# A helical minibinder against a Hymenobacter STAS/SEC14 protein

The starting design was a 63-residue, three-helix minibinder that lay against a largely helical face of a STAS/SEC14 domain-containing protein from Hymenobacter. All structures and binding changes described here were computed, not measured.

Target sequence: MELQLLHETPNLAVFFDPANQWLFVDWRGDLTLALVQDNCVAVAQYLMDARYARILNSNVGVTSMAPNVPAWLAREFLPYLRLVDVQQVAWVHSPNLRVKCYTDTVLHGSDAPSVHVFDDLESAVTWLRTTYRLPVFSVGAMAA

Starting binder sequence: DELARLFRAYWSATDPEERKEAREKLIAHARRMRAEIDPDRLTESTYRLYEFLTKLIRYLEGR

Predicted starting complex, target first:
Amino acid sequence: MELQLLHETPNLAVFFDPANQWLFVDWRGDLTLALVQDNCVAVAQYLMDARYARILNSNVGVTSMAPNVPAWLAREFLPYLRLVDVQQVAWVHSPNLRVKCYTDTVLHGSDAPSVHVFDDLESAVTWLRTTYRLPVFSVGAMAA
Amino acid sequence: DELARLFRAYWSATDPEERKEAREKLIAHARRMRAEIDPDRLTESTYRLYEFLTKLIRYLEGR
């Protein structure tokens, strides 16, 4: 599957996945709140410019996270995702247990957008493929 | 670009007065951007932007 790189910083890579028609957001390294906020501004612009119903969000490469990051995401960034018509977010945990604990305790149960957490990318991909019906635009891309 | 800068200011503000001021600036800018879009001559992209700005203004006004 050939991903299209849209944006890259030391802590974030954002790809469009043309085969699946979703945004793949890949975080890495040590995440402070300021770094997350800066990178979320960039993600927000891609979501405003082109609408993506589904996001694959990966923390697999995240080595540490400030404990106030998940609460901020839930309070400020997840409501923004609703404004740009994101329906589903698959959130893949960091293998770091402290980071996993922080994100799991805050992100569980989001209803709009629907956020589900996973321990691995394969499970997240399966969920995104099987729980969402593709819009008309995706049918055109697949037919071509 | 300017929208991104204003979002950053709003999202990073911790002081209540700073946050209120940042919110008001973001609303004002969103209104200016929307006013520049002619609702009688929308393309698909300007329609999406107009709709987003309308939702954003309503959301921010409720905060």

Binder helix 1 set W11 among target C40, V41, A44, W72, F77 and Y80, and paired R8 with target D38. Helix 3 laid F52, K55 and Y59 along a hydrophobic patch around target L83, while its R48 reached target R51. Binder R19, in helix 2, and the terminal R63 both formed salt bridges with target E76.

Each candidate carried one binder substitution and was compared with the baseline, the best design up to that point.

## Helix 1 and target Q37, D38 and E76

R8P replaced an arginine that rested against target V41 and formed a salt bridge with target D38. The mutant was expected to bind far less avidly than the baseline. No reliable bound arrangement emerged. Proline removed the charge and, lacking a backbone amide hydrogen, probably also disturbed the helix.

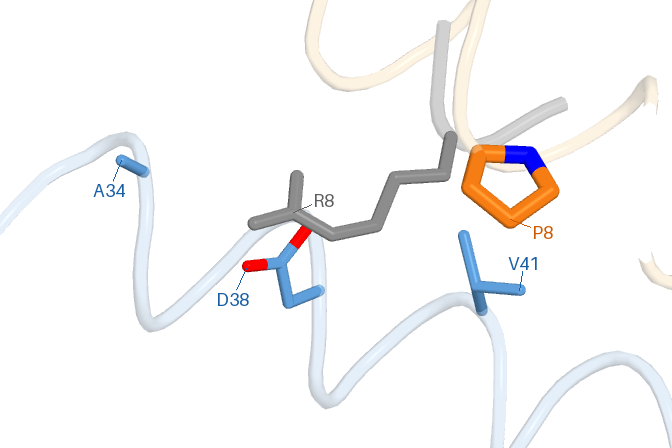
R8P is shown with the old side chain in gray, the new one in orange, and target A34, D38 and V41 in blue. Only one of the repeated predictions is pictured each time, with dashes for its possible hydrogen bonds; the text goes by what most predictions agree on, which may be fewer bonds.

S12A removed the hydroxyl from a serine that only grazed target Q37. In the prediction, it rendered the binder less sticky toward the target. Alanine grazed Q37 too, although a distant hydrogen bond from binder R48 to target R51 disappeared. The local contacts did not explain the decline.

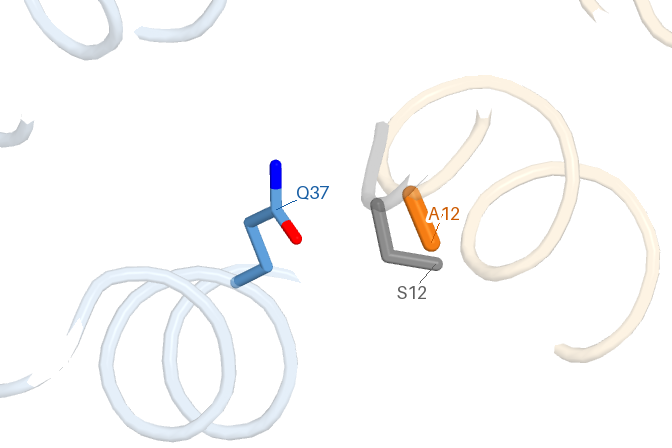
S12A is shown beside target Q37.

Y10Q exchanged a tyrosine in faint contact with target E76 for glutamine. The computed outcome was a binder likely looser than the baseline. Glutamine kept the faint contact, but binder R19 lost its salt bridge to E76. The aromatic ring may have helped to position the charged side chains around that glutamate.

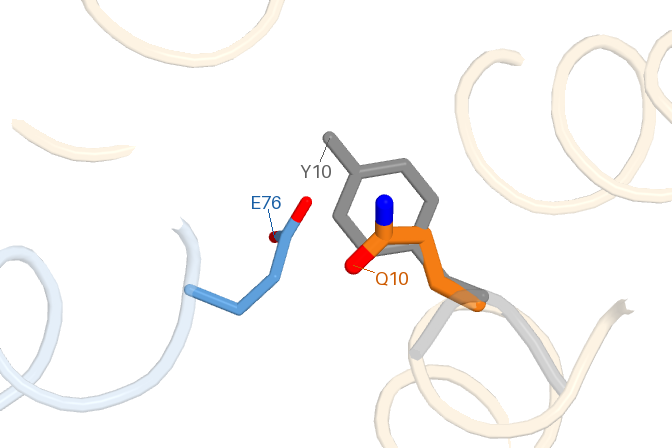
Y10Q is shown next to target E76.

## The margins of the interface

T54I replaced a helix 3 threonine that had no lasting contact with the target. The substitution was predicted to improve binding, and it was carried forward as the new baseline. Isoleucine made no lasting contact either, so any benefit was presumably indirect, perhaps through better hydrophobic packing within the binder.

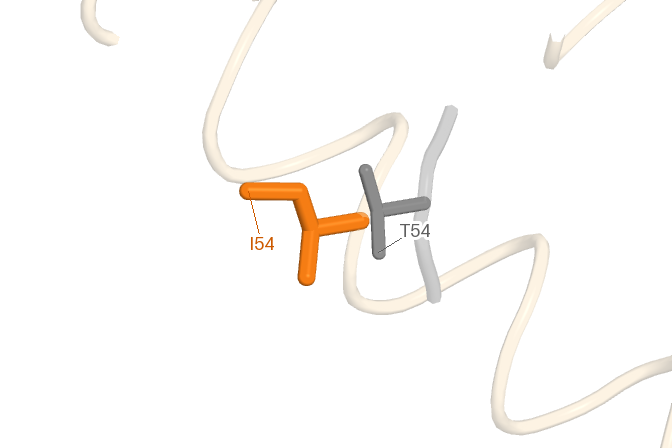
T54I is shown with no target residue near enough to be drawn.

A4E put a longer, acidic side chain in place of a helix 1 alanine that, in this baseline, brushed target V41 and Q45. The modelled variant was less able to bind the target. Glutamate pressed against V41, while binder W11 lost a contact with target E76. Holding a charge against a nonpolar valine may have cost more than the added contact returned.

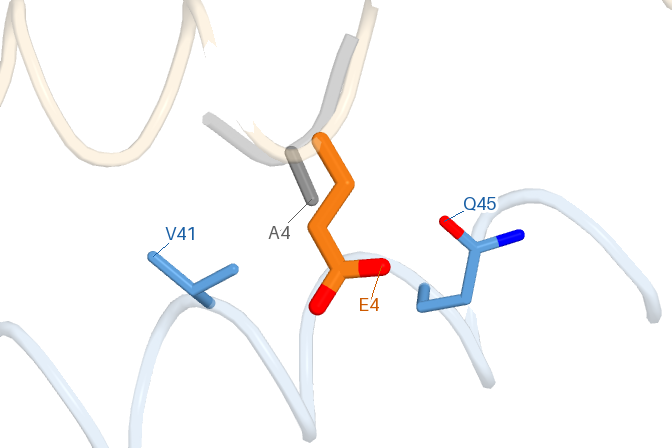
A4E is shown with target V41 and Q45.

Y10K placed a positive charge where tyrosine had skimmed target E76. Predicted recognition of the target was poorer. Lysine formed a salt bridge with E76, but binder R63 lost its own, suggesting that one ion pair had merely displaced another. As with glutamine, removal of the ring coincided with the loss of an existing bridge.

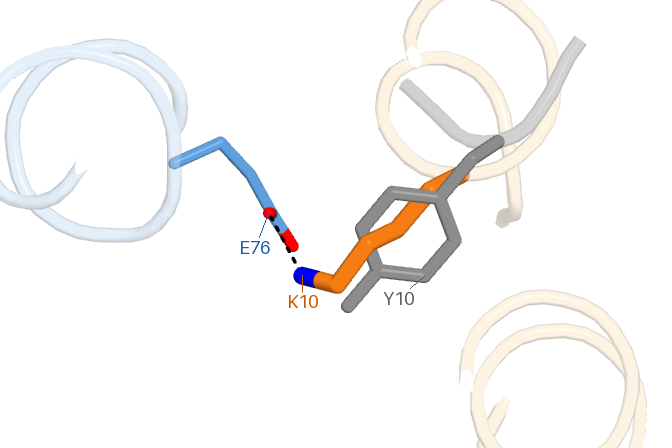
Y10K is shown beside target E76.

## The tryptophan pocket and the face of helix 3

W11L replaced the tryptophan that occupied the pocket between target V41, W72 and their neighbours and made backbone hydrogen bonds with target Q37 and W72. The mutant was expected to bind much less avidly than the baseline. It could not be placed on the target with confidence. Leucine, though hydrophobic, probably lacked the breadth to fill the pocket, and its side chain could donate no hydrogen bond.

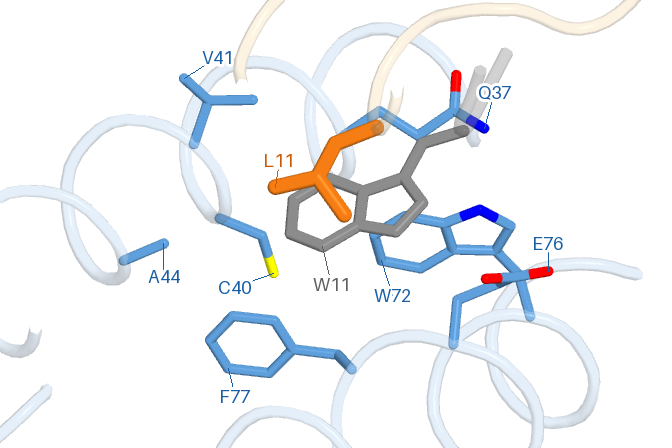
W11L is shown among target Q37, C40, V41, A44, W72, E76 and F77.

K55Y replaced a helix 3 lysine that lay against target L83, hydrogen-bonded to its backbone and formed a salt bridge with target D85. As modelled, it left the binder far less sticky toward the target. The complex had no well-defined arrangement. A rigid, neutral ring presumably could not reproduce the lysine's interactions and may have been too bulky for the site.

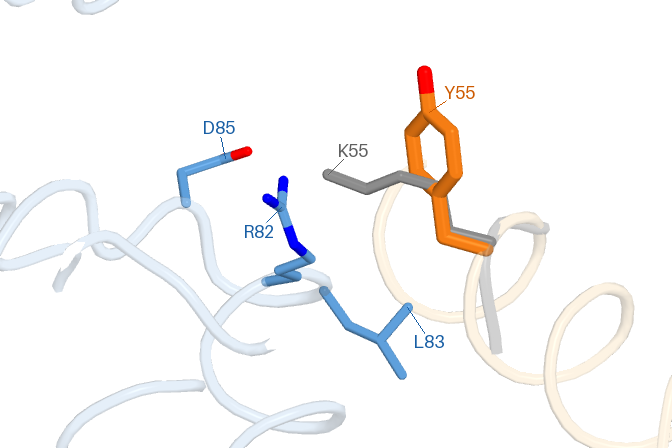
K55Y is laid onto the earlier design's pose, beside target R82, L83 and D85.

F52I substituted a smaller, branched side chain for a phenylalanine that touched target M48, Y80, L83 and V84. The computation indicated a binder likely tighter than the baseline, and F52I joined T54I in the new baseline.

Isoleucine touched only M48 and V84. One helical turn away, however, binder R48 exchanged its hydrogen bond to target R51 for bonds to the backbone of target L47, M48 and V84. The smaller residue may have let the arginine settle there, outweighing both the reduced packing and a lost hydrogen bond between binder W11 and target W72.

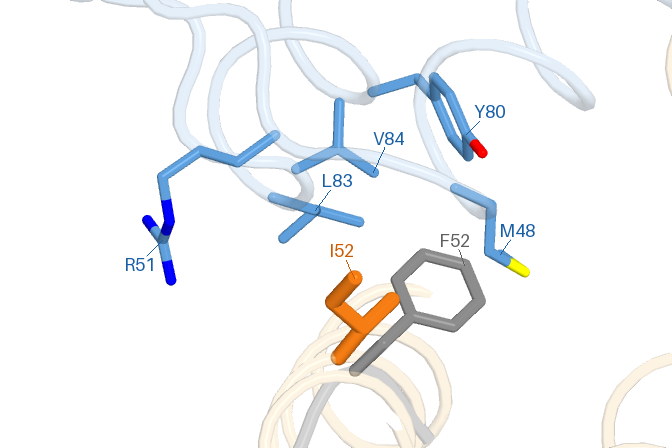
F52I is shown with target M48, R51, Y80, L83 and V84.

R48T shortened that arginine, which made the backbone hydrogen bonds while leaning against the like-charged target R51. The substitution was predicted to weaken binding greatly. Threonine touched target D49 and A50 but made none of those bonds. The arginine's reach and hydrogen-bond donors were apparently worth much more than any relief from charge repulsion.

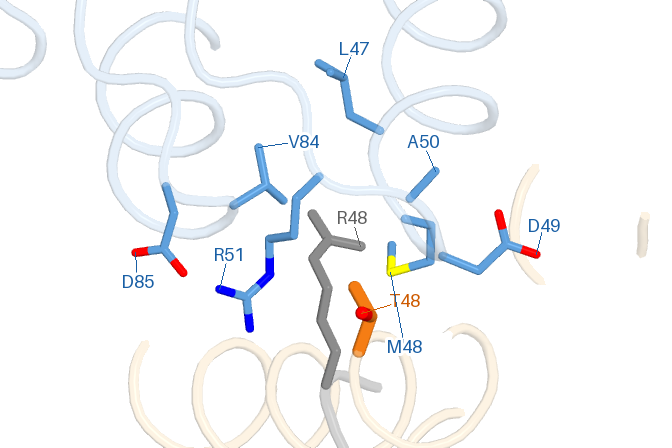
R48T is shown with target L47, M48, D49, A50, R51, V84 and D85.

L56A trimmed a leucine that rested on target L83. The variant was predicted to leave the binder far less able to bind the target. No dependable placement was found. The leucine may have both covered L83 and supported helix 3 within the binder, roles that a methyl group could hardly fill.

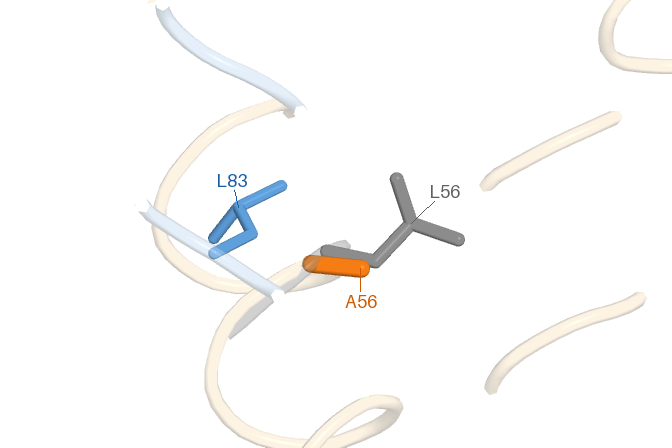
L56A is shown beside target L83.

Y59V removed a ring that lay across target P79 and L83. Computed recognition of the target was much poorer. Valine scarcely reached L83 and missed P79, and gains elsewhere, including a salt bridge from binder E51 to target R51, did not compensate. Aromatic faces often stack well on proline, and the short valine probably left that surface uncovered.

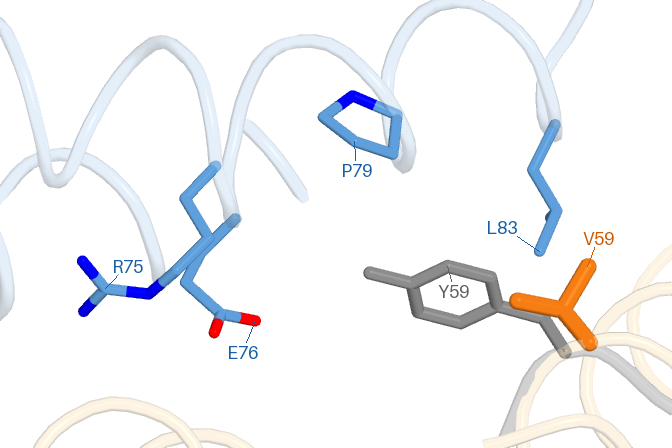
Y59V is shown with target R75, E76, P79 and L83.

## Around target D38 and L83

R8I put a hydrophobic residue in place of the helix 1 arginine that paired with target D38 and touched target V41. The mutant was expected to bind far less avidly than the baseline. Isoleucine retained the V41 contact but lost the salt bridge, with no contact changes elsewhere. This pointed to the interaction with D38 as the arginine's main contribution.

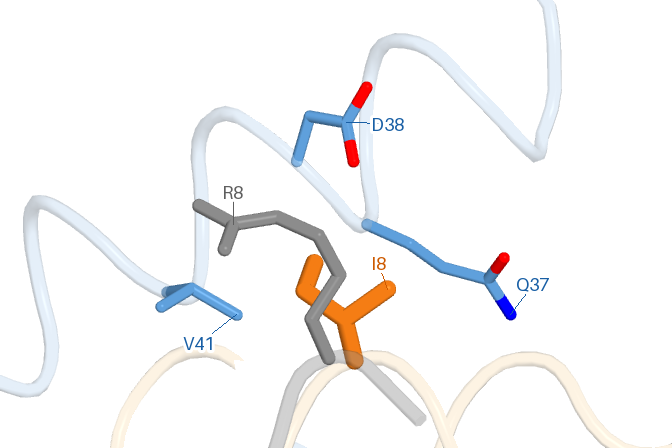
R8I is shown with target Q37, D38 and V41.

K55P introduced proline where lysine had engaged target L83 and D85. In the prediction, it made the binder less sticky toward the target. Proline only brushed L83, and the lysine's hydrogen bond and salt bridge were gone, a likely cause of the decline. Binder Y10 and Y59 gained hydrogen bonds to target E76, which may have cushioned the loss.

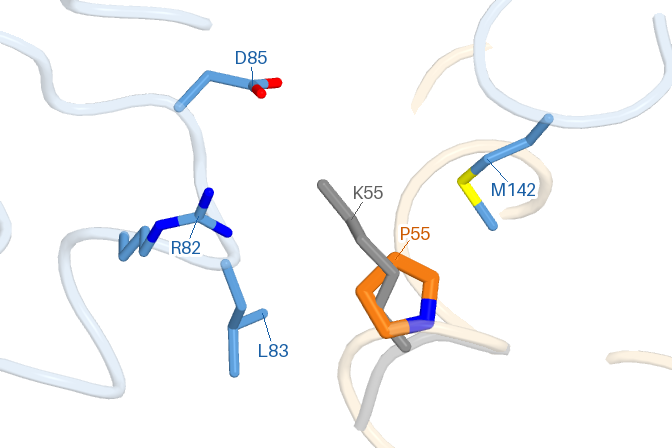
K55P is shown with target R82, L83, D85 and M142.

L56I exchanged the leucine lying on target L83 for its isomer. The modelled binder was likely looser than the baseline. Isoleucine made only glancing contact with target M48 and L83, and among other shifts, binder W11 lost contact with target A44. Together with L56A, this suggested that the position depended on leucine's shape as well as its size.

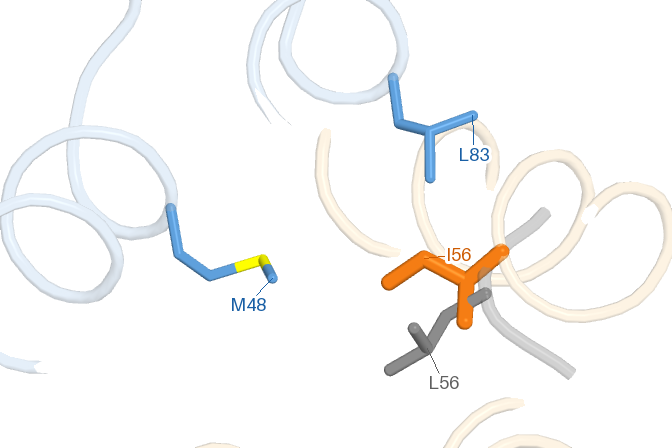
L56I is shown beside target M48 and L83.

R8F placed an aromatic ring where arginine had met target D38 and V41. The substitution was predicted to weaken binding. Phenylalanine lay against target Q37 and D38, while binder F7 picked up a contact with V41. That packing may have partly offset the missing salt bridge, but none of the three uncharged replacements had matched arginine.

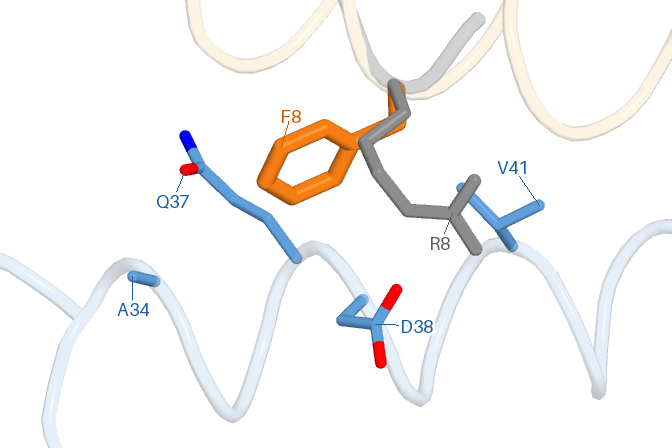
R8F is shown with target A34, Q37, D38 and V41.

## The hydrophobic contacts of helix 1

L3A shortened a leucine near the binder's N terminus that touched target M48. The variant was expected to leave the binder about as able to bind the target, and the baseline was retained. Alanine made no persistent target contact; binder R8 lost its contact with target V41, and binder W11 regained its hydrogen bond to target W72. The leucine may have been dispensable because binder L49 and I52 also covered M48.

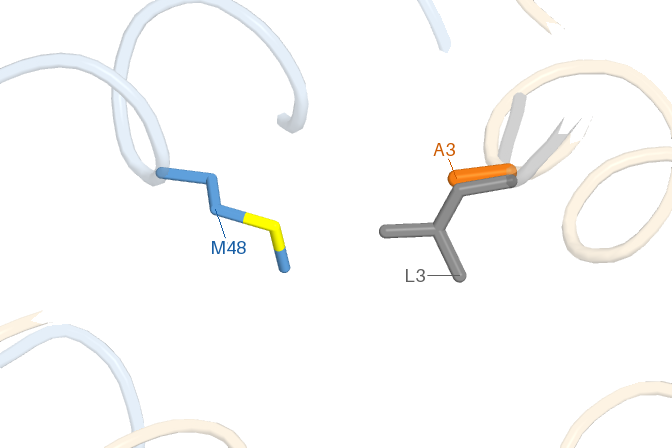
L3A is shown next to target M48.

W11Y substituted a smaller aromatic residue for the tryptophan that hydrogen-bonded to target Q37 and nestled among target C40, V41, A44, W72, F77 and Y80. Predicted recognition of the target was far poorer. Tyrosine kept the hydrogen bond and touched Q37, V41 and W72, but no longer reached C40, A44, F77 or Y80. Binder R48 and K55 also lost hydrogen bonds to the target backbone. Like W11L, this implied that the pocket needed the whole indole ring system.

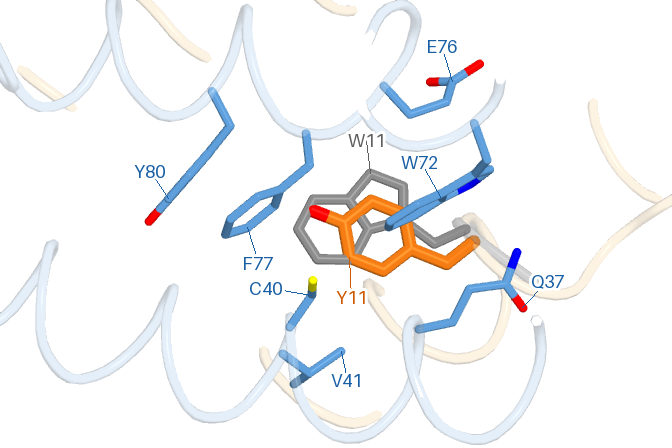
W11Y is shown among target Q37, C40, V41, W72, E76, F77 and Y80.

## The interface as a whole

The best design carried T54I and F52I. It had a confidently modelled interface and was predicted to bind far better than the starting design.

Final binder sequence: DELARLFRAYWSATDPEERKEAREKLIAHARRMRAEIDPDRLTESTYRLYEILIKLIRYLEGR

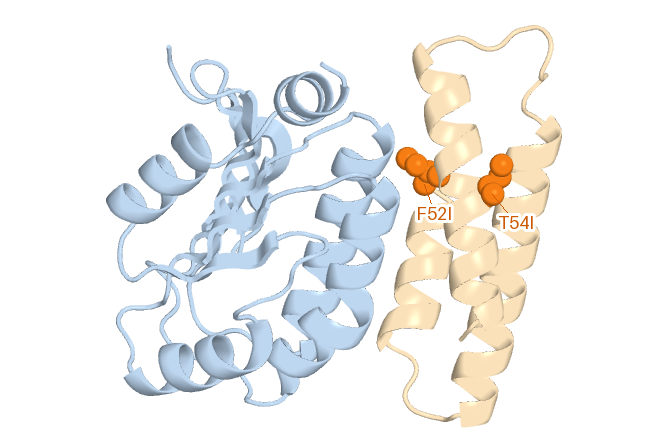
The whole final complex is shown with the target in pale blue, the binder in pale orange, and the substituted side chains I52 and I54 as orange spheres.

On binder helix 1, the predictions favored tryptophan at position 11 to fill the hydrophobic pocket and arginine at 8 to pair with target D38. On helix 3, they favored arginine at 48 to reach the target backbone, lysine at 55 to engage target L83 and D85, leucine at 56 against L83, and tyrosine at 59 across L83 and target P79. Isoleucine was preferred to phenylalanine at 52 and, away from the contact surface, to threonine at 54. At the margins, binder A4, Y10 and S12 fared better than their replacements, whereas position 3 tolerated alanine.

The predictions argued against shrinking binder residues 11, 56 or 59, removing the long basic side chains at 8, 48 or 55, or putting proline at helical positions 8 or 55. They also disfavored an added acid against target V41 and a lysine at binder position 10, beside a target glutamate that already had partners.